# Mutating an antibody Fv against a DUF4248 domain-containing protein

Target, a DUF4248 domain-containing protein from a Bacteroidales bacterium: MVKKGKLLPSALNLSYVWLLFLKKSMEKKFETRTFGFGELAQLYFPHVTKSSASRMFGIWINSSSELTKKLTKLDWKKRQRYFTPKQVKTLIGHFDPPY

Starting Fv, numbered sequentially along each chain: VH: QVQLQQSDAELVKPGASVKISCKASGYMFLFYNMHWAKQKPEQGLEWIGYIDPIFGIIKYNEKFKGKATLTADKSSSTAYMQLNSLTSEDSAVYFCKRGIYYHWGQGTTLTVSS VL: DIQMTQSPASLSVSVGETVTITCRASENILYLLAWYQQKQGKSPQLLVYADDILADGVPSRFSGSGSGTQYSLKINSLQSEDFGSYYCQHGFSAPFTFGGGTRLEIK

Computed backbone of the complex, before any changes:
Amino acid sequence: MVKKGKLLPSALNLSYVWLLFLKKSMEKKFETRTFGFGELAQLYFPHVTKSSASRMFGIWINSSSELTKKLTKLDWKKRQRYFTPKQVKTLIGHFDPPY
Amino acid sequence: QVQLQQSDAELVKPGASVKISCKASGYMFLFYNMHWAKQKPEQGLEWIGYIDPIFGIIKYNEKFKGKATLTADKSSSTAYMQLNSLTSEDSAVYFCKRGIYYHWGQGTTLTVSS
Amino acid sequence: DIQMTQSPASLSVSVGETVTITCRASENILYLLAWYQQKQGKSPQLLVYADDILADGVPSRFSGSGSGTQYSLKINSLQSEDFGSYYCQHGFSAPFTFGGGTRLEIK
């Protein structure tokens, strides 16, 4: 099972400007707001396609009955395409923030 | 059911090293960071650091750099914290924990005798 | 490093009273705060995380609230089993520091 921070071979060569932007973005504190499923998945699995990240994140979430129980109390549906702010707070509390 | 079983209490001499283990069960070990915390009697809790068990990516509280070394063994689902150059200030209960907030081990008491 | 200032350091109250414990962060932690209860000789037990989400099995008389830099744990209708030590911890950025603790004693 692919894990948070596990890297597929990445050919991304970032320019100096993009490296500064990414460093600045990674130094910013995580925000708790509404996220799209794929949007949040890509923060946790940044080195794969959004489709692959979504699949991996879905597997990750559903492998934990502890987590799915907590999310269900917050009206989460198994195939939901977004997370409410409270559901996001639950996820980052469960997995740690994605940086 | 998530369980974190820590190694037994240690009594050691100043200057020695100790390695505390934390065996995880009941969850996918590789999916979660393993964190460590220190608690001295009548004092608060201090966050030591975490390890990502797949890649060995480690983050330390600056206070514990050089003091603590975090490792993980994927095959046994066990995380380790080695404490070096022990002094009486290192006498404390040490906890492993899955993630920032959740599931704490039972604690390992370390006593550094003078 | 984000410093967590917890108050009060100790509190003596009667069963049935309402108690509020506060933590102030030195910078905005965007609701990423947890509260723990610790009984003597035991590991800390999570009460609340992400500011206001109750952990499984925690009585509804416990509630968290706050925003920005200031957060509170409220215990309504205090019960005898609620005595012990309470700690906050932020989850915003490493190091994930704890508050200094509050010892809650039953009068």
């Amino acid at each position: 099972m692919v894990k948070k921070g596990k890297l597929l071979p990445s050919a991304l060569n970032l320019s100096y400007v993009w490296l500064l932007f990414l460093k600045k973005s990674m130094e910013k504190k995580f925000e708790t707001r509404t996220f799209g499923f794929g949007e949040l998945a890509q923060l946790y699995f940044p080195h794969v396609t959004k489709s692959s990240a979504s699949r991996m994140f879905g597997i990750w979430i559903n492998s934990s009955s502890e987590l799915t129980k907590k999310l269900t109390k917050l009206d989460w549906k198994k195939r939901q395409r977004y997370f409410t702010p409270k559901q996001v707070k639950t996820l980052i509390g469960h997995f740690d923030p994605p940086y | 059911q998530v369980q974190l079983q820590q190694s037994d209490a240690e009594l050691v001499k100043p200057g020695a090293s100790v390695k505390i283990s934390c065996k995880a069960s009941g969850y996918m070990f590789l999916f979660y960071n393993m964190h460590w915390a220190k608690q001295k009697p009548e004092q608060g809790l201090e966050w030591i650091g975490y390890i990502d068990p797949i890649f060995g990516i480690i983050k330390y509280n600056e206070k514990f750099k050089g003091k603590a070394t975090l490792t993980a063994d994927k095959s046994s689902s066990t995380a380790y914290m080695q404490l070096n150059s022990l002094t009486s200030e290192d006498s404390a209960v040490y906890f492993c924990k899955r993630g920032i907030y959740y599931h704490w081990g039972q604690g390992t008491t370390l006593t550094v005798s003078s | 490093d984000i410093q967590m200032t917890q108050s009060p350091a100790s509190l003596s109250v009667s069963v049935g009273e309402t108690v509020t414990i506060t933590c102030r962060a030195s910078e905005n932690i965007l609701y990423l705060l947890a509260w723990y209860q610790q009984k003597q000789g035991k590991s800390p037990q999570l009460l609340v995380y992400a500011d206001d989400i109750l952990a499984d099995g925690v009585p509804s008389r416990f509630s968290g609230s706050g925003s920005g830099t200031q957060y509170s744990l409220k215990i309504n209708s205090l019960q005898s089993e609620d005595f012990g030590s309470y700690y906050c911890q932020h989850g915003f950025s490493a190091p994930f520091t704890f508050g200094g603790g509050t010892r809650l004693e039953i009068k």

Every structure here, and every gain, loss or lack of change, is computed rather than measured.

1. VH N33R greatly improves predicted binding. The asparagine hydrogen-bonds to target D96. Arginine lies against that aspartate, forms a salt bridge with it and reaches the backbone of target P97, so its charge and length both seem useful. The pose shifts and VL I53 loosens from target K86 and T90. This becomes the working design.

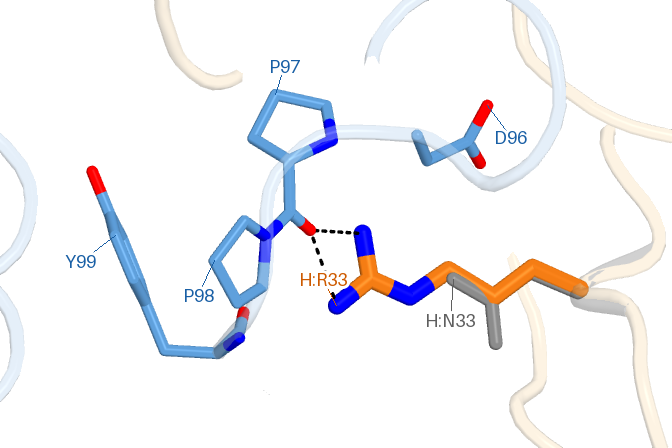
VH N33R near target D96, P97, P98 and Y99, with the old binder laid onto the new pose, the old side chain gray, the new one orange and target residues blue. Each close-up shows one of several predicted models, with close polar atoms joined by dashes; a bond that most other predictions lack is treated as absent in the text.

2. VH Y32F and H103Y, with VL Y31F and A50Y, are strongly disfavored by the calculation. No reliable pose emerges, so only the old contacts offer clues. Phenylalanine lacks the hydroxyl of VH Y32, which hydrogen-bonds to target H94. The bond from VH H103 to target E66 is also at risk, and tyrosine may be too bulky where VL A50 meets target K89.

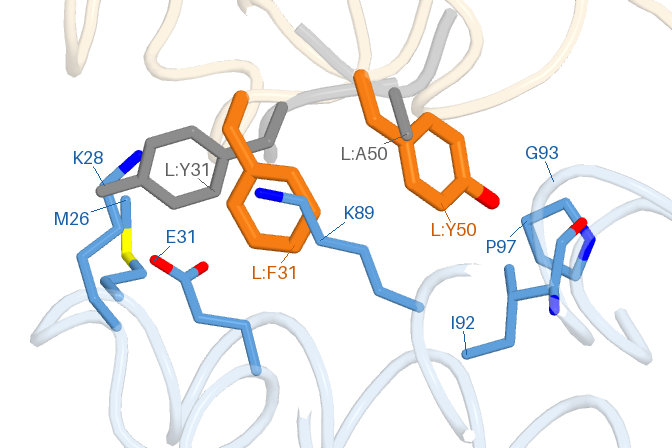
VL A50Y and Y31F, with target residues including M26, K89 and I92.

3. A design combining VH R33W and Y50F with VL Y49W and F92A ranks far lower. Tryptophan at VH 33 touches target D96 and Y99 but gives up the salt bridge and backbone hydrogen bond. The pose shifts, bringing VH F50 against target M26, VL W49 against target K70, T90 and G93, and VL A92 against target K29. Losing the arginine plausibly outweighs these contacts, though it is not tested alone.

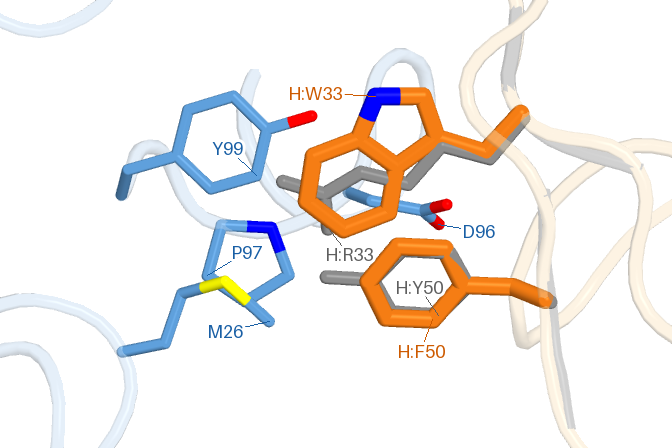
VH R33W and Y50F near target M26, D96, P97 and Y99, with the old binder laid onto the new pose.

4. With VH Y32H, VL Y31F and VL I53M, predicted binding is improved. The histidine stays against target H94 and F95 and hydrogen-bonds to the H94 backbone. VL residue 31 moves from target M26 to F30 and K89, while the methionine rests on target K86 and K89, which isoleucine only grazed. The VL G91 backbone also gains a bond to target Y99. Credit cannot be divided, and all three mutations are carried forward.

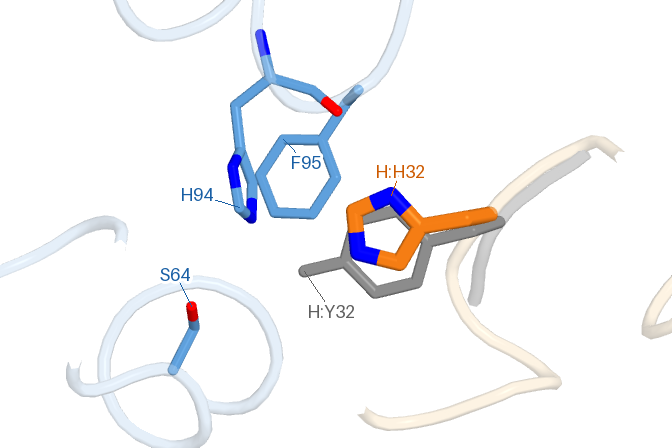
VH Y32H beside target S64, H94 and F95.

5. The pair VH Y102I and VL F31L is computed to be unfavorable. Isoleucine loses the tyrosine's hydrogen bond to target K70 and most of its contact with target G93. Leucine leaves target F30 and K89 for M26. Either lost ring could matter, and the working design keeps both.

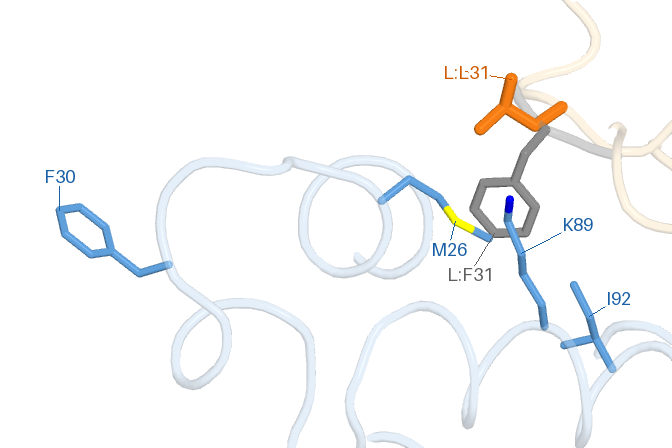
VL F31L with target M26, F30, K89 and I92.

6. VL M53Y alone reduces predicted binding. Methionine lies along target K86 and K89, whereas tyrosine only brushes target K86 and T90. Farther away, VH R33 loses its salt bridge to target D96, and VH H103 its hydrogen bond to target E66. A rigid ring may fit these lysines less well than a flexible chain and unsettle the wider interface.

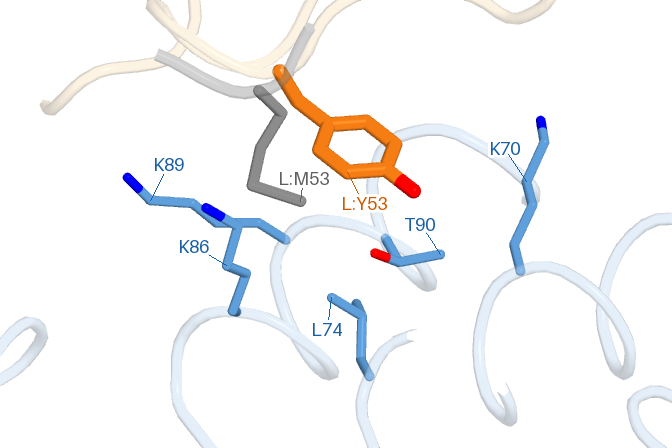
VL M53Y near target K86, K89 and T90.

7. VL S93R leaves predicted binding essentially unchanged. Neither side chain at this CDR-L3 position makes lasting contact with the target, so the added charge apparently has no partner. The serine stays.

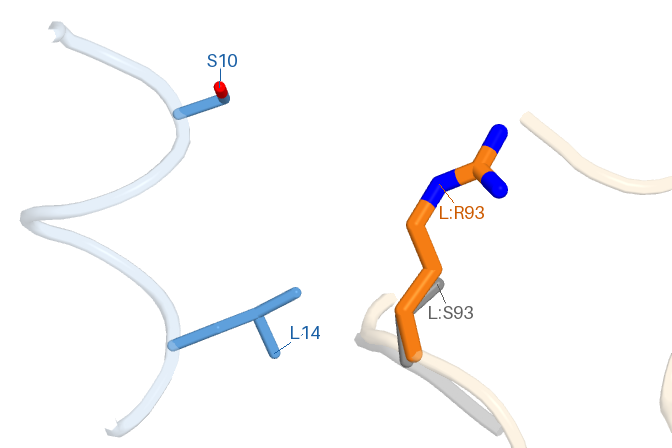
VL S93R with target S10 and L14.

8. VH F31H and I54F together are favored by the calculation. In CDR-H1, histidine keeps the contact with target W60 and adds hydrogen bonds to it and to target S63. In CDR-H2, where isoleucine had no stable contact, phenylalanine reaches target F45, M56 and W60, a hydrophobic patch suited to an aromatic ring. Either gain could explain the result, and both mutations join the working design.

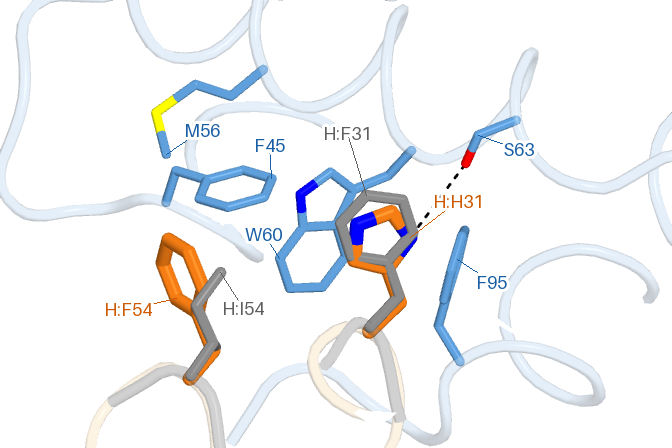
VH F31H and I54F with target F45, M56, W60, S63 and F95.

9. VH L30Y and Y101H, with VL N28D and L30A, are computed to be about neutral. VH residue 30 still skims target W60, and VH residue 101 still meets target G93. The VL mutations give up contacts with target L22, S25 and M26, while the VL F92 backbone gains a bond to target Y99. Gains and losses may cancel, and none of the mutations is kept.

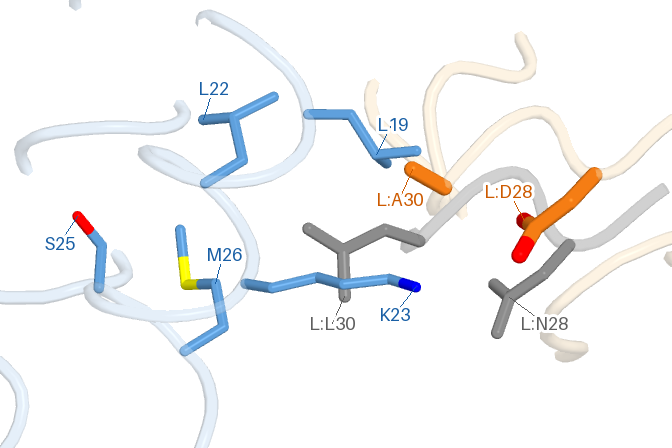
VL L30A and N28D near target L19, L22, K23, S25 and M26.

10. The design with VH L30F, VL N28R and VL F92P ranks about level and is set aside. VH residue 30 remains marginal. Proline abandons the phenylalanine's contacts with target L19, L22 and M26, and arginine loses the asparagine's contact with target M26. That so much can go suggests this hydrophobic stretch contributes little.

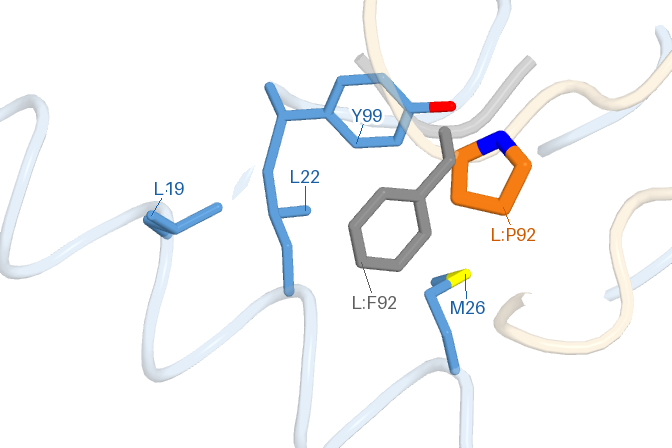
VL F92P with target L19, L22, M26 and Y99.

11. VH L30N and I57M make little difference to predicted binding. Asparagine grazes target W60 just as leucine does, and methionine loses only a glancing contact with target L14. Both positions appear peripheral, and the working design stands.

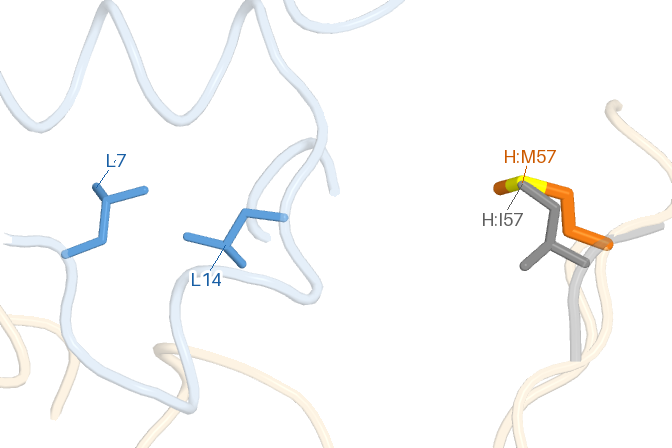
VH I57M with target L7 and L14.

12. For VH Y50F with VL L32W and Y49N, the calculation shows no clear preference. Phenylalanine sits closer to target Y99, and tryptophan settles against target I92. However, the framework residue VL 49 lets go of target T90 and G93, and VH H103 loses its bond to target E66. This looks like an even trade, and it is not adopted.

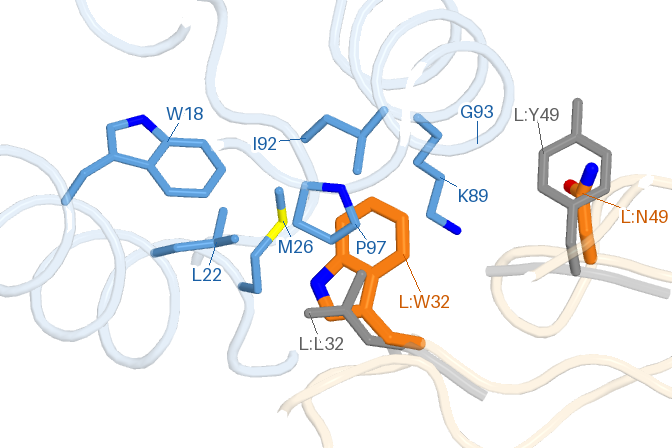
VL L32W and Y49N among target residues including W18, I92, G93 and P97.

13. VH Y102Q and VL L30I leave predicted binding about the same and are not retained. Glutamine loses the hydrogen bond to target K70, while VL residue 30 stays on target M26 and exchanges target L22 and S25 for K23 and E27. The K70 bond thus seems dispensable here, a reason not to blame its loss alone for design 5.

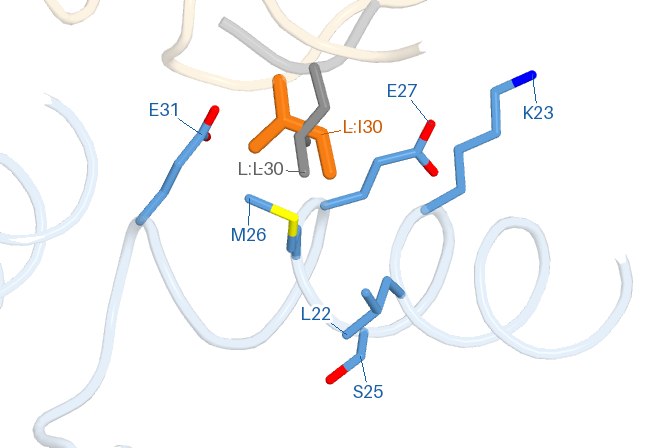
VL L30I near target L22, K23, S25, M26 and E27.

14. On its own, VH I100V is computed to be neutral. Valine loses contact with target P97 but still touches target D96 and keeps the backbone hydrogen bond to it. A main-chain bond can survive a shorter side chain, which probably explains the tolerance. The working design is unchanged.

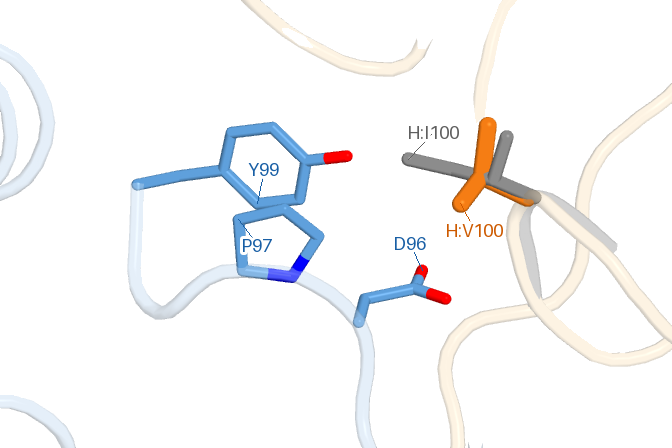
VH I100V beside target D96, P97 and Y99.

15. Combining VH M28I, I100V and Y101F with VL F92S is computed to be favorable. The VH mutations add no contacts: residue 28 still skims target S63, valine behaves as before, and residue 101 eases away from target G93. Serine gives up target L19, L22 and M26, while CDR-L1 gathers around target K29 through a VL E27 salt bridge, a VL N28 backbone hydrogen bond and contact from VL L30. A small residue at VL 92 may permit this, as the same salt bridge appears with alanine in design 3, but the cause is not isolated. All four mutations are carried forward.

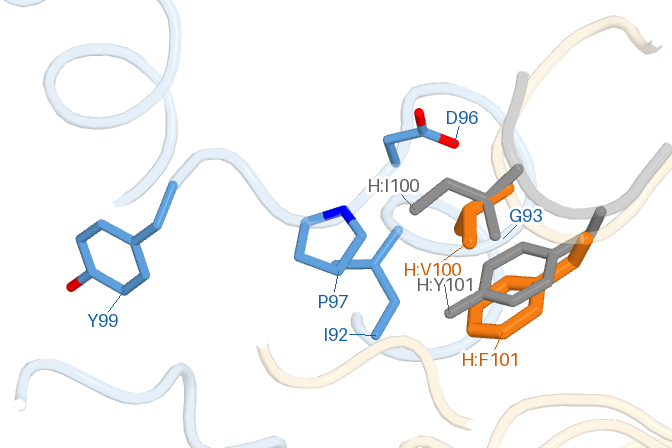
VH I100V and Y101F with target I92, G93, D96, P97 and Y99.

16. Predicted binding is reduced by VH I28T and L30G, which are dropped. Before and after, these positions only brush target S63 and W60, so the contacts do not explain the loss. Glycine might make CDR-H1 too flexible next to the residues that do engage the target.

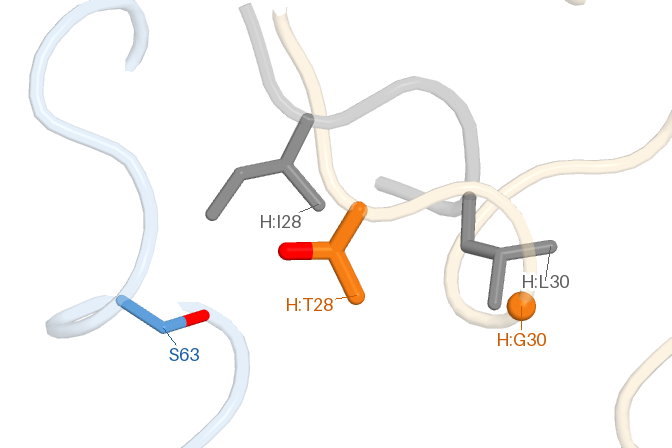
VH I28T and L30G near target S63.

17. VH F54V with VL D52E and S92A ranks lower than the working design. Valine still touches target W60 but no longer reaches target F45 or M56. Glutamate preserves the salt bridge to target K89, and alanine sits against target K29. Uncovering the hydrophobic patch is the likeliest cost.

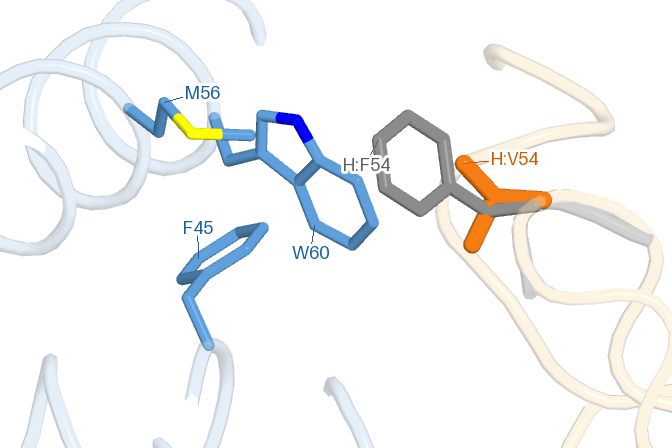
VH F54V with target F45, M56 and W60.

18. VH L30I with VL D52E has no appreciable effect on predicted binding and is not kept. VH residue 30 stays at the edge of target W60, and either acid pairs with target K89. This tolerance of glutamate strengthens the suspicion that VH F54V hurts design 17, although VL S92A is not ruled out.

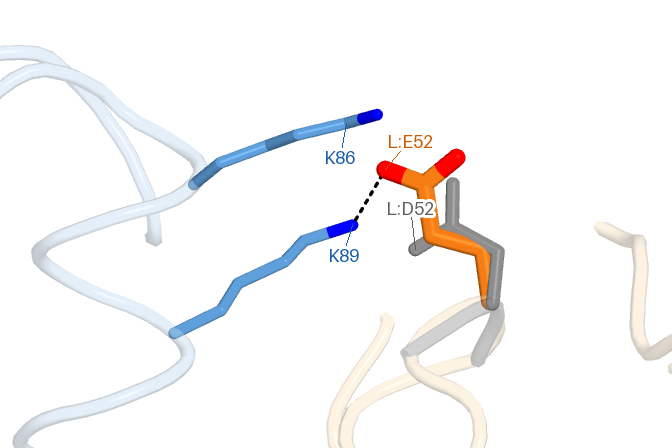
VL D52E beside target K86 and K89.

The best design overall is design 15, which ranks far above the start and has a confidently predicted interface. It carries VH M28I, F31H, Y32H, N33R, I54F, I100V and Y101F, with VL Y31F, I53M and F92S.

Its sequence is: VH: QVQLQQSDAELVKPGASVKISCKASGYIFLHHRMHWAKQKPEQGLEWIGYIDPFFGIIKYNEKFKGKATLTADKSSSTAYMQLNSLTSEDSAVYFCKRGVFYHWGQGTTLTVSS VL: DIQMTQSPASLSVSVGETVTITCRASENILFLLAWYQQKQGKSPQLLVYADDMLADGVPSRFSGSGSGTQYSLKINSLQSEDFGSYYCQHGSSAPFTFGGGTRLEIK

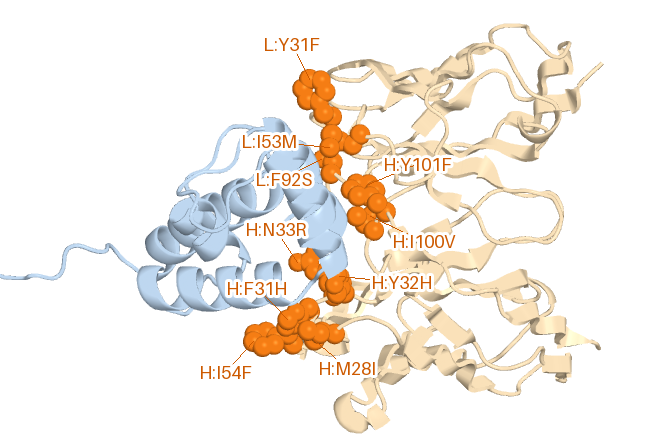
The whole final complex, with the target pale blue, the binder pale orange and side chains that differ from the start as orange spheres.

The predictions favor a binder that surrounds target D96 with polar partners. The clearest single gain is arginine at VH 33, which in the final model lies against D96 and hydrogen-bonds to the backbone of target P97 and P98. VH H35 and the backbone of VH 100 bond to D96 itself. Nearby, the favored designs have histidines at VH 31 and 32 against target W60, H94 and F95, and an aromatic ring at VH 54 over target F45, M56 and W60, though these come from combined mutations.

Elsewhere, the favored interface matches charges: VH R98 with target E66, VL E27 with target K29, and either acid at VL 52 with target K89. That last lysine also rests against a small alanine at VL 50 and a flexible methionine at VL 53.

The calculations argue against tyrosine at VL 53 and, less directly, against tryptophan at VH 33, valine at VH 54 and the pairing of threonine at VH 28 with glycine at VH 30. They show little to gain from the other substitutions tried at VH 30, VH 57 or VL 93, where side chains scarcely reach the target.